Changes to a minibinder against a bacterial methyltransferase type 11 domain-containing protein

Target sequence: MNHADEDVKPFSRQGLYQAVYDIIEELPFYRAATALHMQWIRSIASRRPLVIEAGGGTGLMNTEARRVRRDADVYLLDINPAMAEQAERQGVPRGKIVVADVAEMCVRSRSADHIFSHSVVWALPLPDMFFAEAQRVLKSGGGLAVSTVGENLHAYRQCFISYLDKYLSAAVERGVVSPEQKRIFIEQNERVTEAAKSPLSSEQLRELGERDGFDVEVVTDCYVVDTLEGPRPYYHQILYRKR

Starting minibinder: MSRLKTPEEIVELIREGRIDEGIEGLRELARRSPRAVSLESLRRIAEALREARAVASSRQVRRLAAIVLNHAGNLPEMEEAFALAYALFDLANR

This is the structural model for those sequences.
């Protein structure tokens, strides 16, 4: 937090964050999720919609949502203050960032037109609480869009690690990331399966939304084709509609 | 119900205006036999949807685009497949 730590170096903490997020943006499942979220935001019927990104992290998708839907009032919620700080550095307006739990959003009932969430549900110990809070916050007919890793964590890990190794190697060649930083980051991501608290199937995600007063409008998946058991879905994108 | 449709059958369903059956057929093919879904097949299916645009809803076009999008990472022509999906989203938005 001191100013000496703000100096940009090839192997600094800042450089690693940037390299990671540039790489994440190129992953097939991330590109698919981003494109779908943006199309769903474009299709909101209301003028000047209120849009909430639940668990927006460093603000990559929040920034894209603002760009594709310029009349929208877009907020970013994240429980981690460090992520909120990074989102501001990435250009998310400070007044549109809320440090909050997605299960307690600090938003008025029936006020939002749309809520979207990328890569959050798998990490929630009580995803029911998120769906209940989303239902409370949304207007009647409002949309909830979720994209998340699913129950096939080994398929997800294989896909993610394969791409991560490729793109981090390129970052090492550019001098932005050290070989040691690459190894550490890959090892940390290999432990994703240990951190997942809700690696739900698309059927479980459907049932969860339906229990909390949503109809499922769209279900789609990314698949890994090269497993011993054949194709396995590893990433789910779901659009719910509040009844 | 469990028999997979070929890409040619999917094209014909869409050309006949049976859009949802074509979309579901493609979704099942991509899910159960993804190696049968080549870029060439996706281009022919997308062209059939463009020809049937007058009877396809924007929601249906977006559904097909989403399948192409989610399949793109499994194709050697990944960038071309993403571009095809983006073109279908543009079609849906017209």
């Amino acid at each position: 937090m001191n100013h000496a730590d703000e100096d940009v170096k090839p192997f600094s903490r800042q450089g690693l964050y940037q390299a990671v997020y540039d790489i994440i943006e190129e992953l097939p499942f991330y590109r698919a999720a981003t494109a779908l979220h943006m199309q769903w935001i474009r299709s909101i019927a209301s003028r000047r919609p209120l849009v909430i990104e639940a668990g927006g992290g460093t603000g990559l998708m929040n920034t894209e949502a603002r760009r594709v839907r310029r009349d929208a009032d877009v907020y970013l919620l994240d429980i981690n203050p460090a992520m909120a700080e990074q989102a501001e550095r990435q250009g998310v307006p400070r007044g549109k960032i809320v440090v909050a739990d997605v299960a307690e959003m600090c938003v008025r009932s029936r006020s939002a037109d749309h809520i979207f969430s990328h890569s959050v549900v798998w990490a929630l110990p009580l995803p029911d609480m998120f769906f209940a809070e989303a239902q409370r916050v949304l207007k009647s007919g409002g949309g909830l869009a979720v994209s998340t890793v699913g129950e096939n964590l080994h398929a997800y890990r294989q896909c993610f690690i394969s791409y991560l190794d490729k793109y981090l190697s390129a970052a090492v060649e550019r001098g932005v990331v050290s070989p040691e930083q690459k190894r550490i980051f890959i090892e940390q991501n290999e432990r994703v399966t240990e951190a997942a608290k809700s690696p739900l199937s698309s059927e479980q995600l459907r049932e969860l939304g339906e229990r909390d007063g949503f109809d499922v409008e769209v279900v789609t998946d990314c698949y890994v084709v090269d497993t011993l058991e054949g194709p396995r879905p590893y990433y789910h994108q779901i659009l719910y509609r509040k009844r | 119900m469990s028999r997979l449709k070929t890409p040619e059958e999917i094209v014909e369903l869409i050309r006949e205006g049976r859009i949802d059956e074509g979309i579901e057929g493609l979704r099942e093919l991509a899910r159960r036999s993804p190696r049968a879904v080549s870029l060439e097949s996706l281009r022919r299916i997308a062209e059939a949807l463009r020809e049937a645009r007058a009877v396809a809803s924007s929601r249906q076009v977006r559904r097909l685009a989403a399948i192409v999008l989610n399949h793109a990472g499994n194709l050697p022509e990944m960038e071309e497949a993403f571009a095809l999906a983006y073109a279908l989203f543009d079609l849906a938005n017209r």

All structures and binding outcomes here came from computer predictions, and none was measured in the lab.

1. The first variant was R35K/R62T/N70M/F89T. Binder loop residue R35 formed a salt bridge with target D226. In helix 4, R62 grazed target S43 and N70 hydrogen-bonded to target T220 and Q237, while F89 in helix 5 rested against target L36 and Q39. The variant was a poorer predicted binder than the starting design. K35 kept the salt bridge, but M70 traded hydrogen bonds for packing and T89 no longer reached L36. Either loss could have contributed.

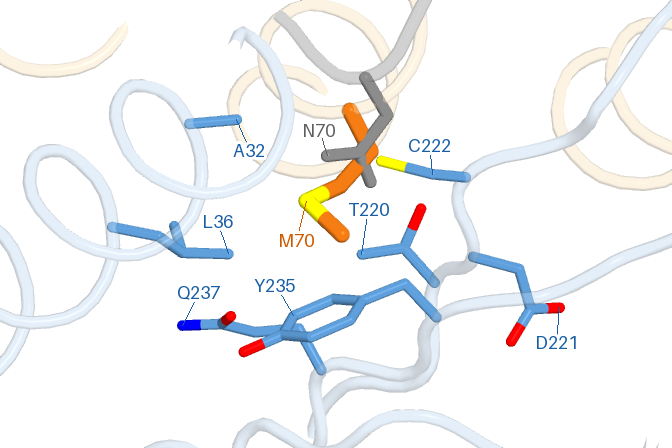
N70M near target T220, D221, C222 and Q237, with the old side chain gray, the new one orange and target residues blue. Each close-up shows one of several predicted models, with close polar atoms joined by dashes; the text counts only contacts that most of the models share.

2. Next came R59K/L69V/E79D/F89N, also on the starting design. Binder R59 brushed target E217, L69 lay against target helix residues A32, A35 and L36, E79 paired with target R31, and F89 covered target L36 and Q39. This was a much poorer predicted binder. V69 kept the same neighbours with less bulk, D79 held its salt bridge but sat near the like-charged target E26, and K59 and N89 lost E217 and L36, respectively. Thinner hydrophobic packing was one plausible cause.

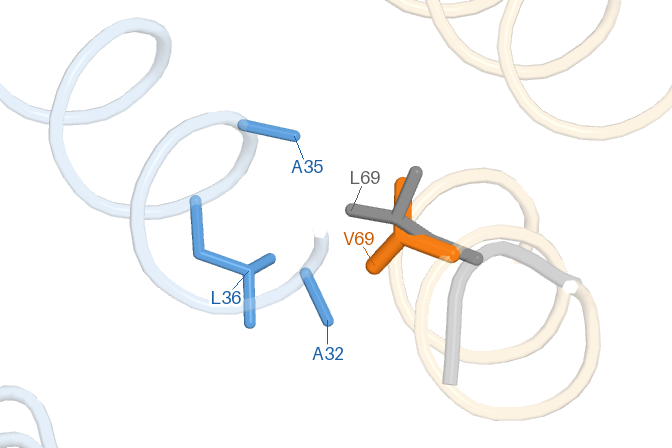
L69V beside target A32, A35 and L36.

3. R35P/N74I/E79F/F82Y replaced the binder's salt-bridge partners for target D226 and R31, the asparagine that hydrogen-bonded to the backbone of target Y223, and the phenylalanine against target P28 and R31. The result was a far poorer predicted binder, which could not be placed reliably on the target. Removing so much polar pairing at once may have been responsible.

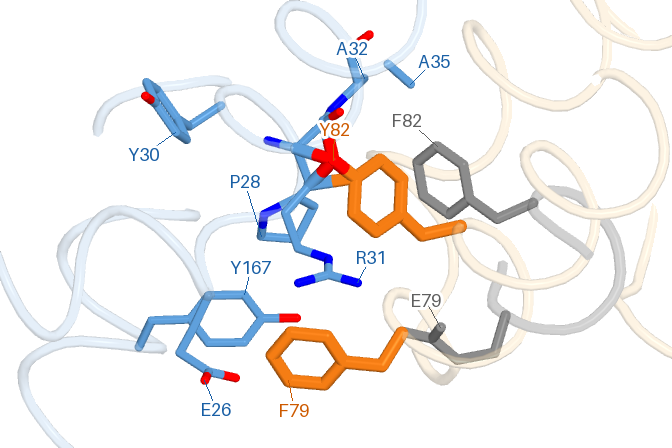
F82Y and E79F near target E26, P28, R31 and A32.

4. In R35V/G73Q/F82Y/F89L, the binder's original R35 paired with target D226, G73 just reached target P28, F82 met target P28 and R31, and F89 met target L36 and Q39. It too was a much poorer predicted binder, with no dependable binding arrangement. Glutamine may have needed more room than the glycine site offered, but the changes could not be judged separately.

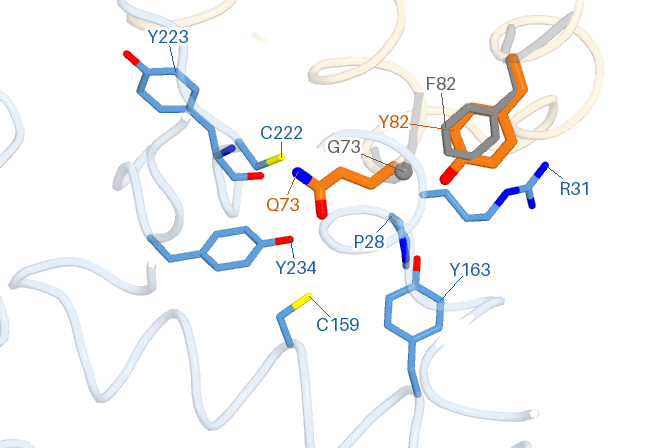
F82Y and G73Q near target P28, R31 and Y223, with the variant laid onto the earlier design's pose.

5. Y86I changed a helix 5 tyrosine that only lightly touched target R31 and A35. On its own, it made the design a far poorer predicted binder and left its position on the target uncertain. Those faint contacts did not explain so large an effect, although β-branched isoleucine may have suited this helical site badly.

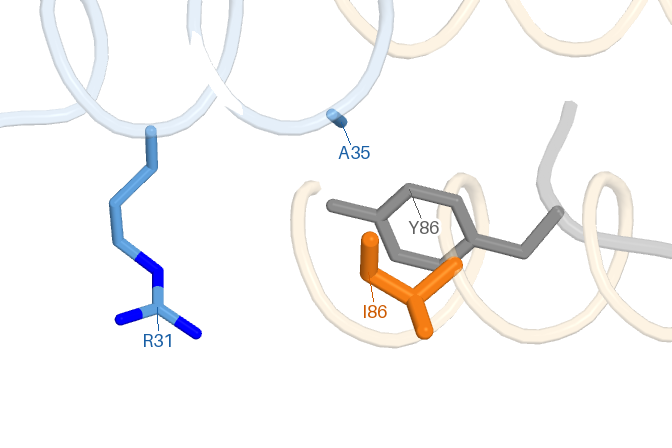
Y86I beside target R31 and A35.

6. N70G removed the binder side chain that hydrogen-bonded to target T220 and Q237 and lay along target D221 and C222. The variant was a better predicted binder and became the running best. G70 itself only skimmed the target, but binder R59 gained a salt bridge with target E217, A66 met target V218, and Y86 settled against target A35. Removing the side chain probably let helix 4 seat more favorably along the target strand, which would also fit the result with bulky methionine in variant 1.

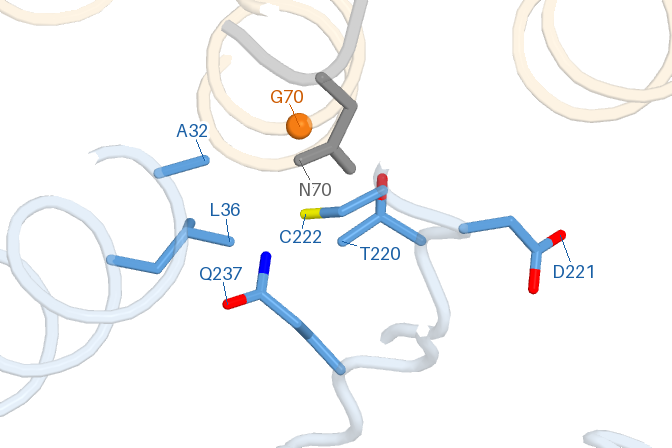
N70G near target L36, T220, D221, C222 and Q237.

7. With G70 carried forward, L69Y enlarged the binder leucine that sat against target A35 and L36. It was a much poorer predicted binder than the running best. Y69 reached target A33, T220 and C222 and hydrogen-bonded to Q237, but the binder shifted and its R59 lost the salt bridge with target E217. The ring seemed to fit only by displacing the binder, so its extra contacts did not pay off.

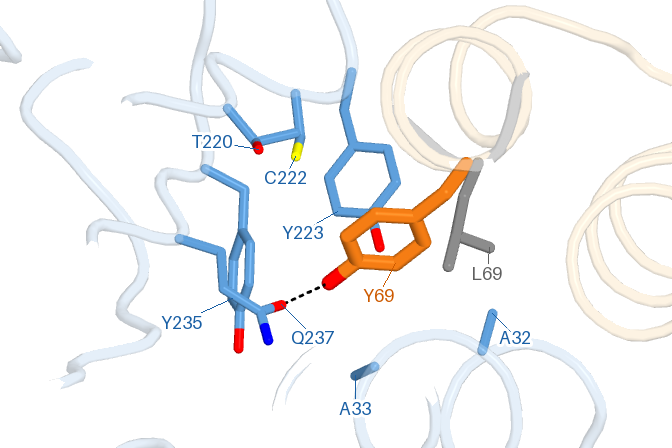
L69Y near target A32, A33, T220, C222 and Q237, with the old binder laid onto the new pose.

8. R62N shortened a helix 4 arginine that made only glancing contact with target S43. This was a comparable predicted binder, and the running best stayed in place. N62 had no lasting contact with the target, and small gains and losses appeared elsewhere. The arginine apparently contributed little.

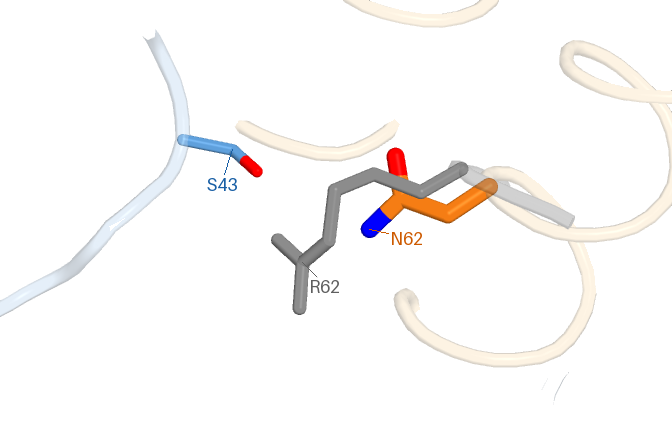
R62N near target S43.

9. R59F replaced the binder arginine that now both lay against target E217 and formed a salt bridge with it. A poorer predicted binder resulted. F59 still touched E217 but could not pair with its carboxylate, which suggested that the charge mattered beyond simply covering the surface.

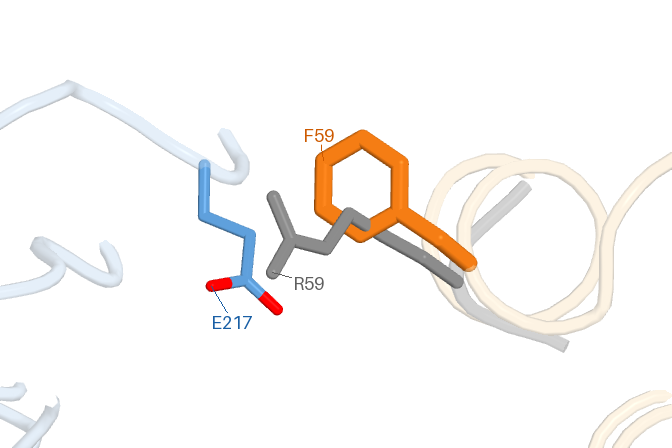
R59F beside target E217.

10. R35Y put an aromatic ring in place of the binder loop's salt bridge to target D226. The variant was neither a better nor a poorer predicted binder to any clear degree, and was not kept. Y35 hydrogen-bonded to D226 and leaned on target V224 and P231, which plausibly made up for the lost charge pair.

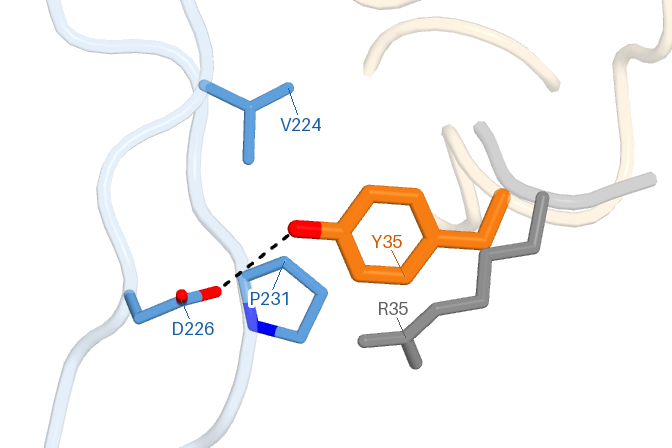
R35Y with target V224, D226 and P231.

11. L69H returned to the binder leucine facing target A35 and L36. The design became a far poorer predicted binder, with no trustworthy placement on the target. A flat, polar imidazole was probably a bad match in both shape and chemistry for this aliphatic patch.

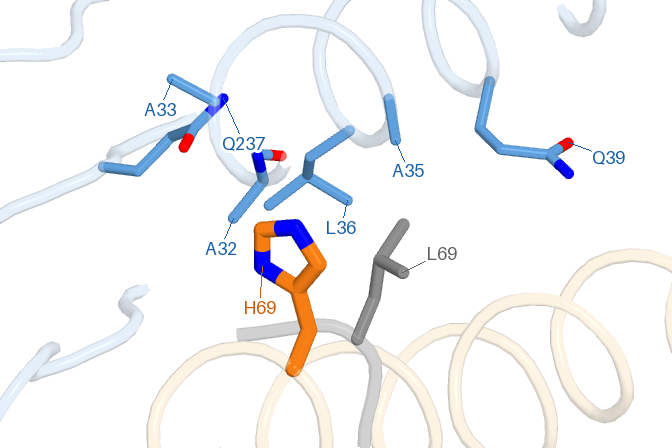
L69H near target A32, A35 and L36.

12. Then came R27I/R32H/P34S/R62S. Binder R27 lay on target V219 near the like-charged target R206, R32 grazed target P231, P34 rested on that same proline, and R62 brushed target S43. Together the changes gave a much poorer predicted binder. I27 kept only faint contact with V219, H32 still grazed P231, S34 moved to target V224, and S62 made no stable contact. Since position 62 had tolerated shortening, weaker packing at 27 or the loss of the rigid loop proline seemed likelier causes.

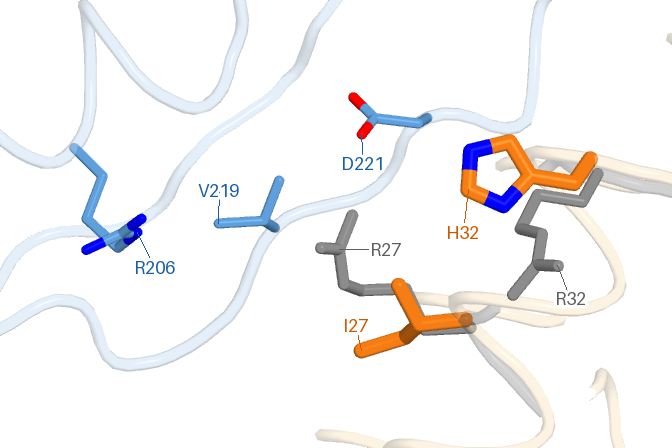
R27I and R32H, with target R206, V219 and D221.

13. L69S/N74L/E79Q/F82Y altered binder residues facing the target's A35 and L36 (L69), Y223 (N74, only lightly at this stage), R31 (E79, by a salt bridge), and R31 and A32 (F82). It was a far poorer predicted binder, and no convincing complex emerged. Losing the leucine's hydrophobic bulk and the glutamate's charge may both have hurt. F82Y had now appeared in several such variants, but never alone.

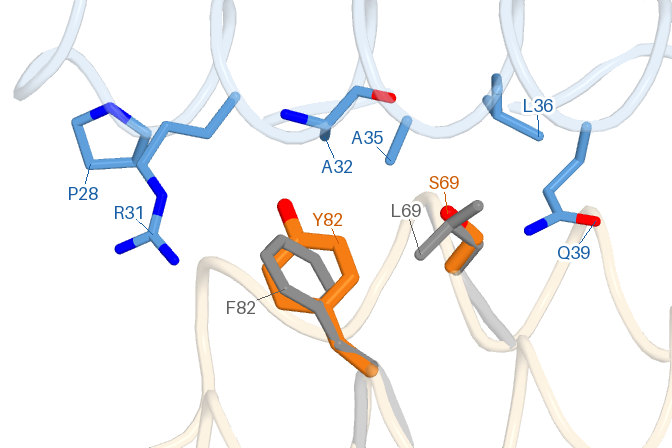
F82Y and L69S near target R31, A32, A35 and L36, with the variant laid onto the earlier design's pose.

14. F82K swapped the binder ring lying against target R31 and A32 for a positive side chain. This was about as good a predicted binder as the running best, which it did not replace. K82 sat near the like-charged target R31, but binder M78 picked up target P28 and A32, and F89 regained target L36. These neighbours may have compensated for the missing ring.

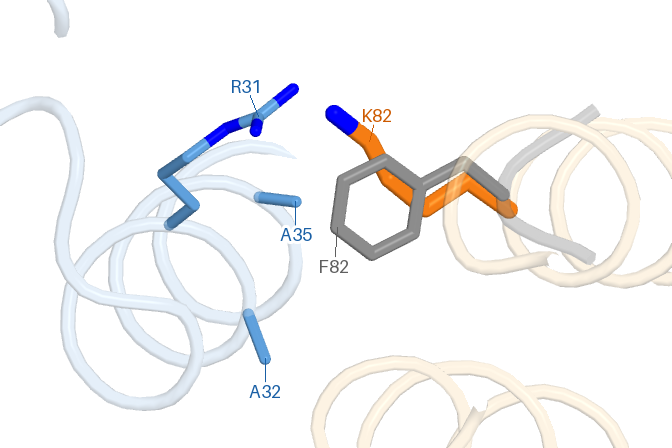
F82K near target R31, A32 and A35.

15. R27K/R59I/R62L/I67V changed binder residues along the target's strand and a nearby helix. R27 touched target V219, R59 paired with target E217, R62 skimmed target S43, and I67 lightly met target V218 to T220. The combination was a much poorer predicted binder that could not be positioned with confidence. Isoleucine could not supply the salt bridge at 59, consistent with variant 9, though the other changes may have added to the drop.

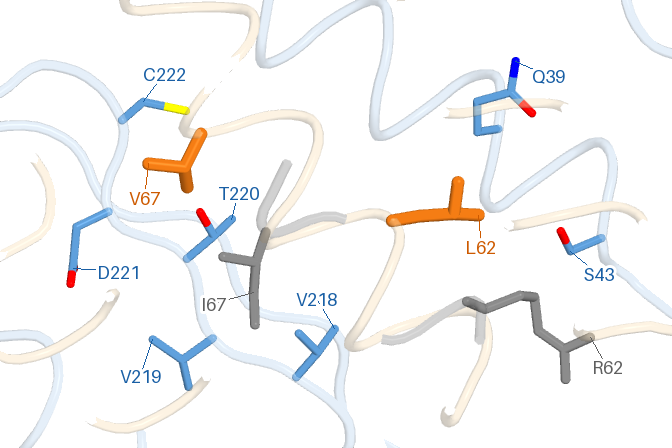
I67V and R62L near target S43, V218, V219 and T220, with the variant laid onto the earlier design's pose.

16. In R31D/R32N/L69V/E79K, the binder's own R31 had grazed target D221 and P231, and its R32 had grazed P231. L69 lay on target A35 and L36, and E79 paired with target R31. A far poorer predicted binder came out. D31 met target Y223, N32 stayed near P231, and V69 still touched the target helix. K79 could not form the salt bridge, and binder R63 lost its backbone hydrogen bond to target E217. The charge reversal at 79 and the smaller residue at 69 were both reasonable suspects.

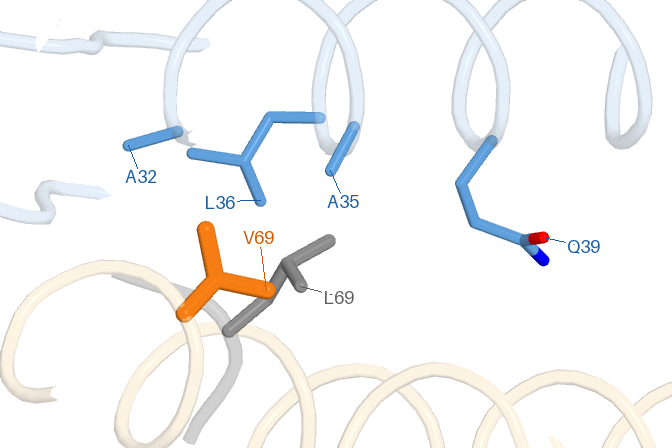
L69V near target A32, A35, L36 and Q39.

17. G73S/E80D/Y86D/N93R followed. Binder G73 and E80 had no consistent target contact, Y86 lay against target A35 and Q39, and N93 just reached target S43. This variant was a better predicted binder and took over as the running best, with all its changes kept. S73 met target P28, D86 hydrogen-bonded to target Q39, and binder M78 and F89 gained contact with target P28 and L36. D80 stayed clear of the target, while R93 sat near the like-charged target R42. A snugger fit along the target helix may explain the gain, but no single change could be credited.

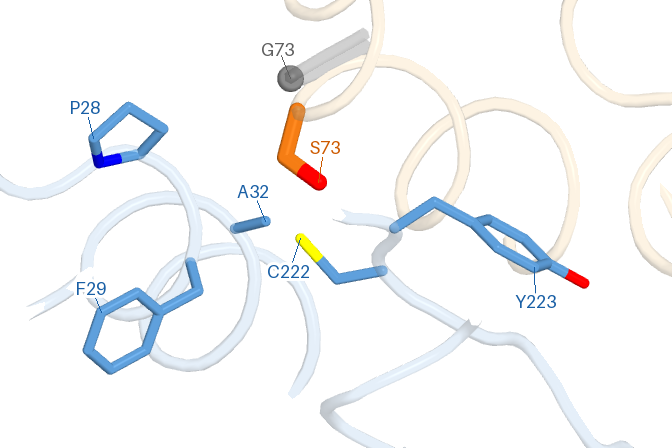
G73S near target P28, F29, A32 and Y223.

18. R59E/N74L/M78R/R93D was built on that design. Binder R59 paired with target E217, N74 hydrogen-bonded to the backbone of target Y223, M78 lay on target P28 and R31, and R93 was close to target R42. It was a much poorer predicted binder. E59 faced a like charge, L74 touched Y223 and target P231 without the hydrogen bond, R78 kept only P28, and D93 formed no lasting contact. The reversal at 59 and the lost backbone bond probably outweighed any relief of repulsion at 93.

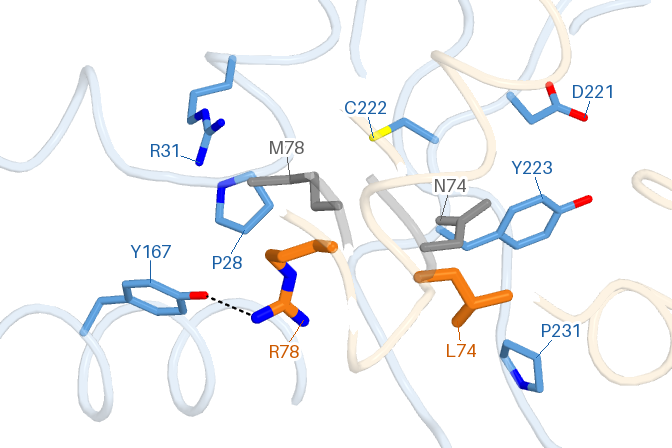
N74L and M78R near target P28, R31, Y223 and P231.

The best design overall was variant 17, carrying N70G/G73S/E80D/Y86D/N93R. It was a far better predicted binder than the starting design, with a confidently modelled interface.

Final minibinder: MSRLKTPEEIVELIREGRIDEGIEGLRELARRSPRAVSLESLRRIAEALREARAVASSRQVRRLAAIVLGHASNLPEMEDAFALADALFDLARR

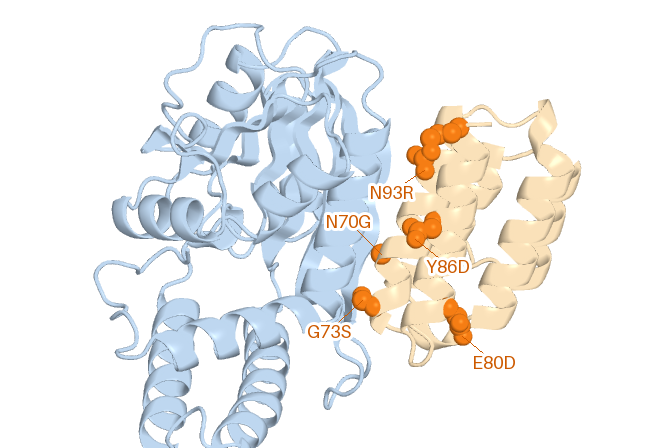
The whole final complex, with the target pale blue, the binder pale orange and side chains that differ from the start as orange spheres.

The predictions favored a binder whose helix 4 fitted closely between the target's helix around A35 and L36 and its strand from E217 to Y223. The clearest preferences were for leucine at binder position 69, glycine at 70, and arginine at 59 to pair with target E217. Binder A66, I67, M78 and F89 supplied the surrounding nonpolar packing, and R63 hydrogen-bonded to the backbone of target E217.

With less certainty, because the evidence came from combined changes, the predictions favored binder E79 opposite target R31, N74 for the backbone of target Y223, a small serine at 73 beside target P28, and aspartate at 86 for target Q39. There was more freedom at binder position 35, where arginine or tyrosine could engage target D226, at 62, which accepted asparagine, and at 82, which accepted lysine.

The changes the predictions argued against were rings at binder position 69, loss of the positive charge at 59, and isoleucine at 86. Smaller residues at 69 or 89, a bulky one at 70, nonpolar ones at 74 and tyrosine at 82 appeared only in poorer predicted binders, though none was tested alone.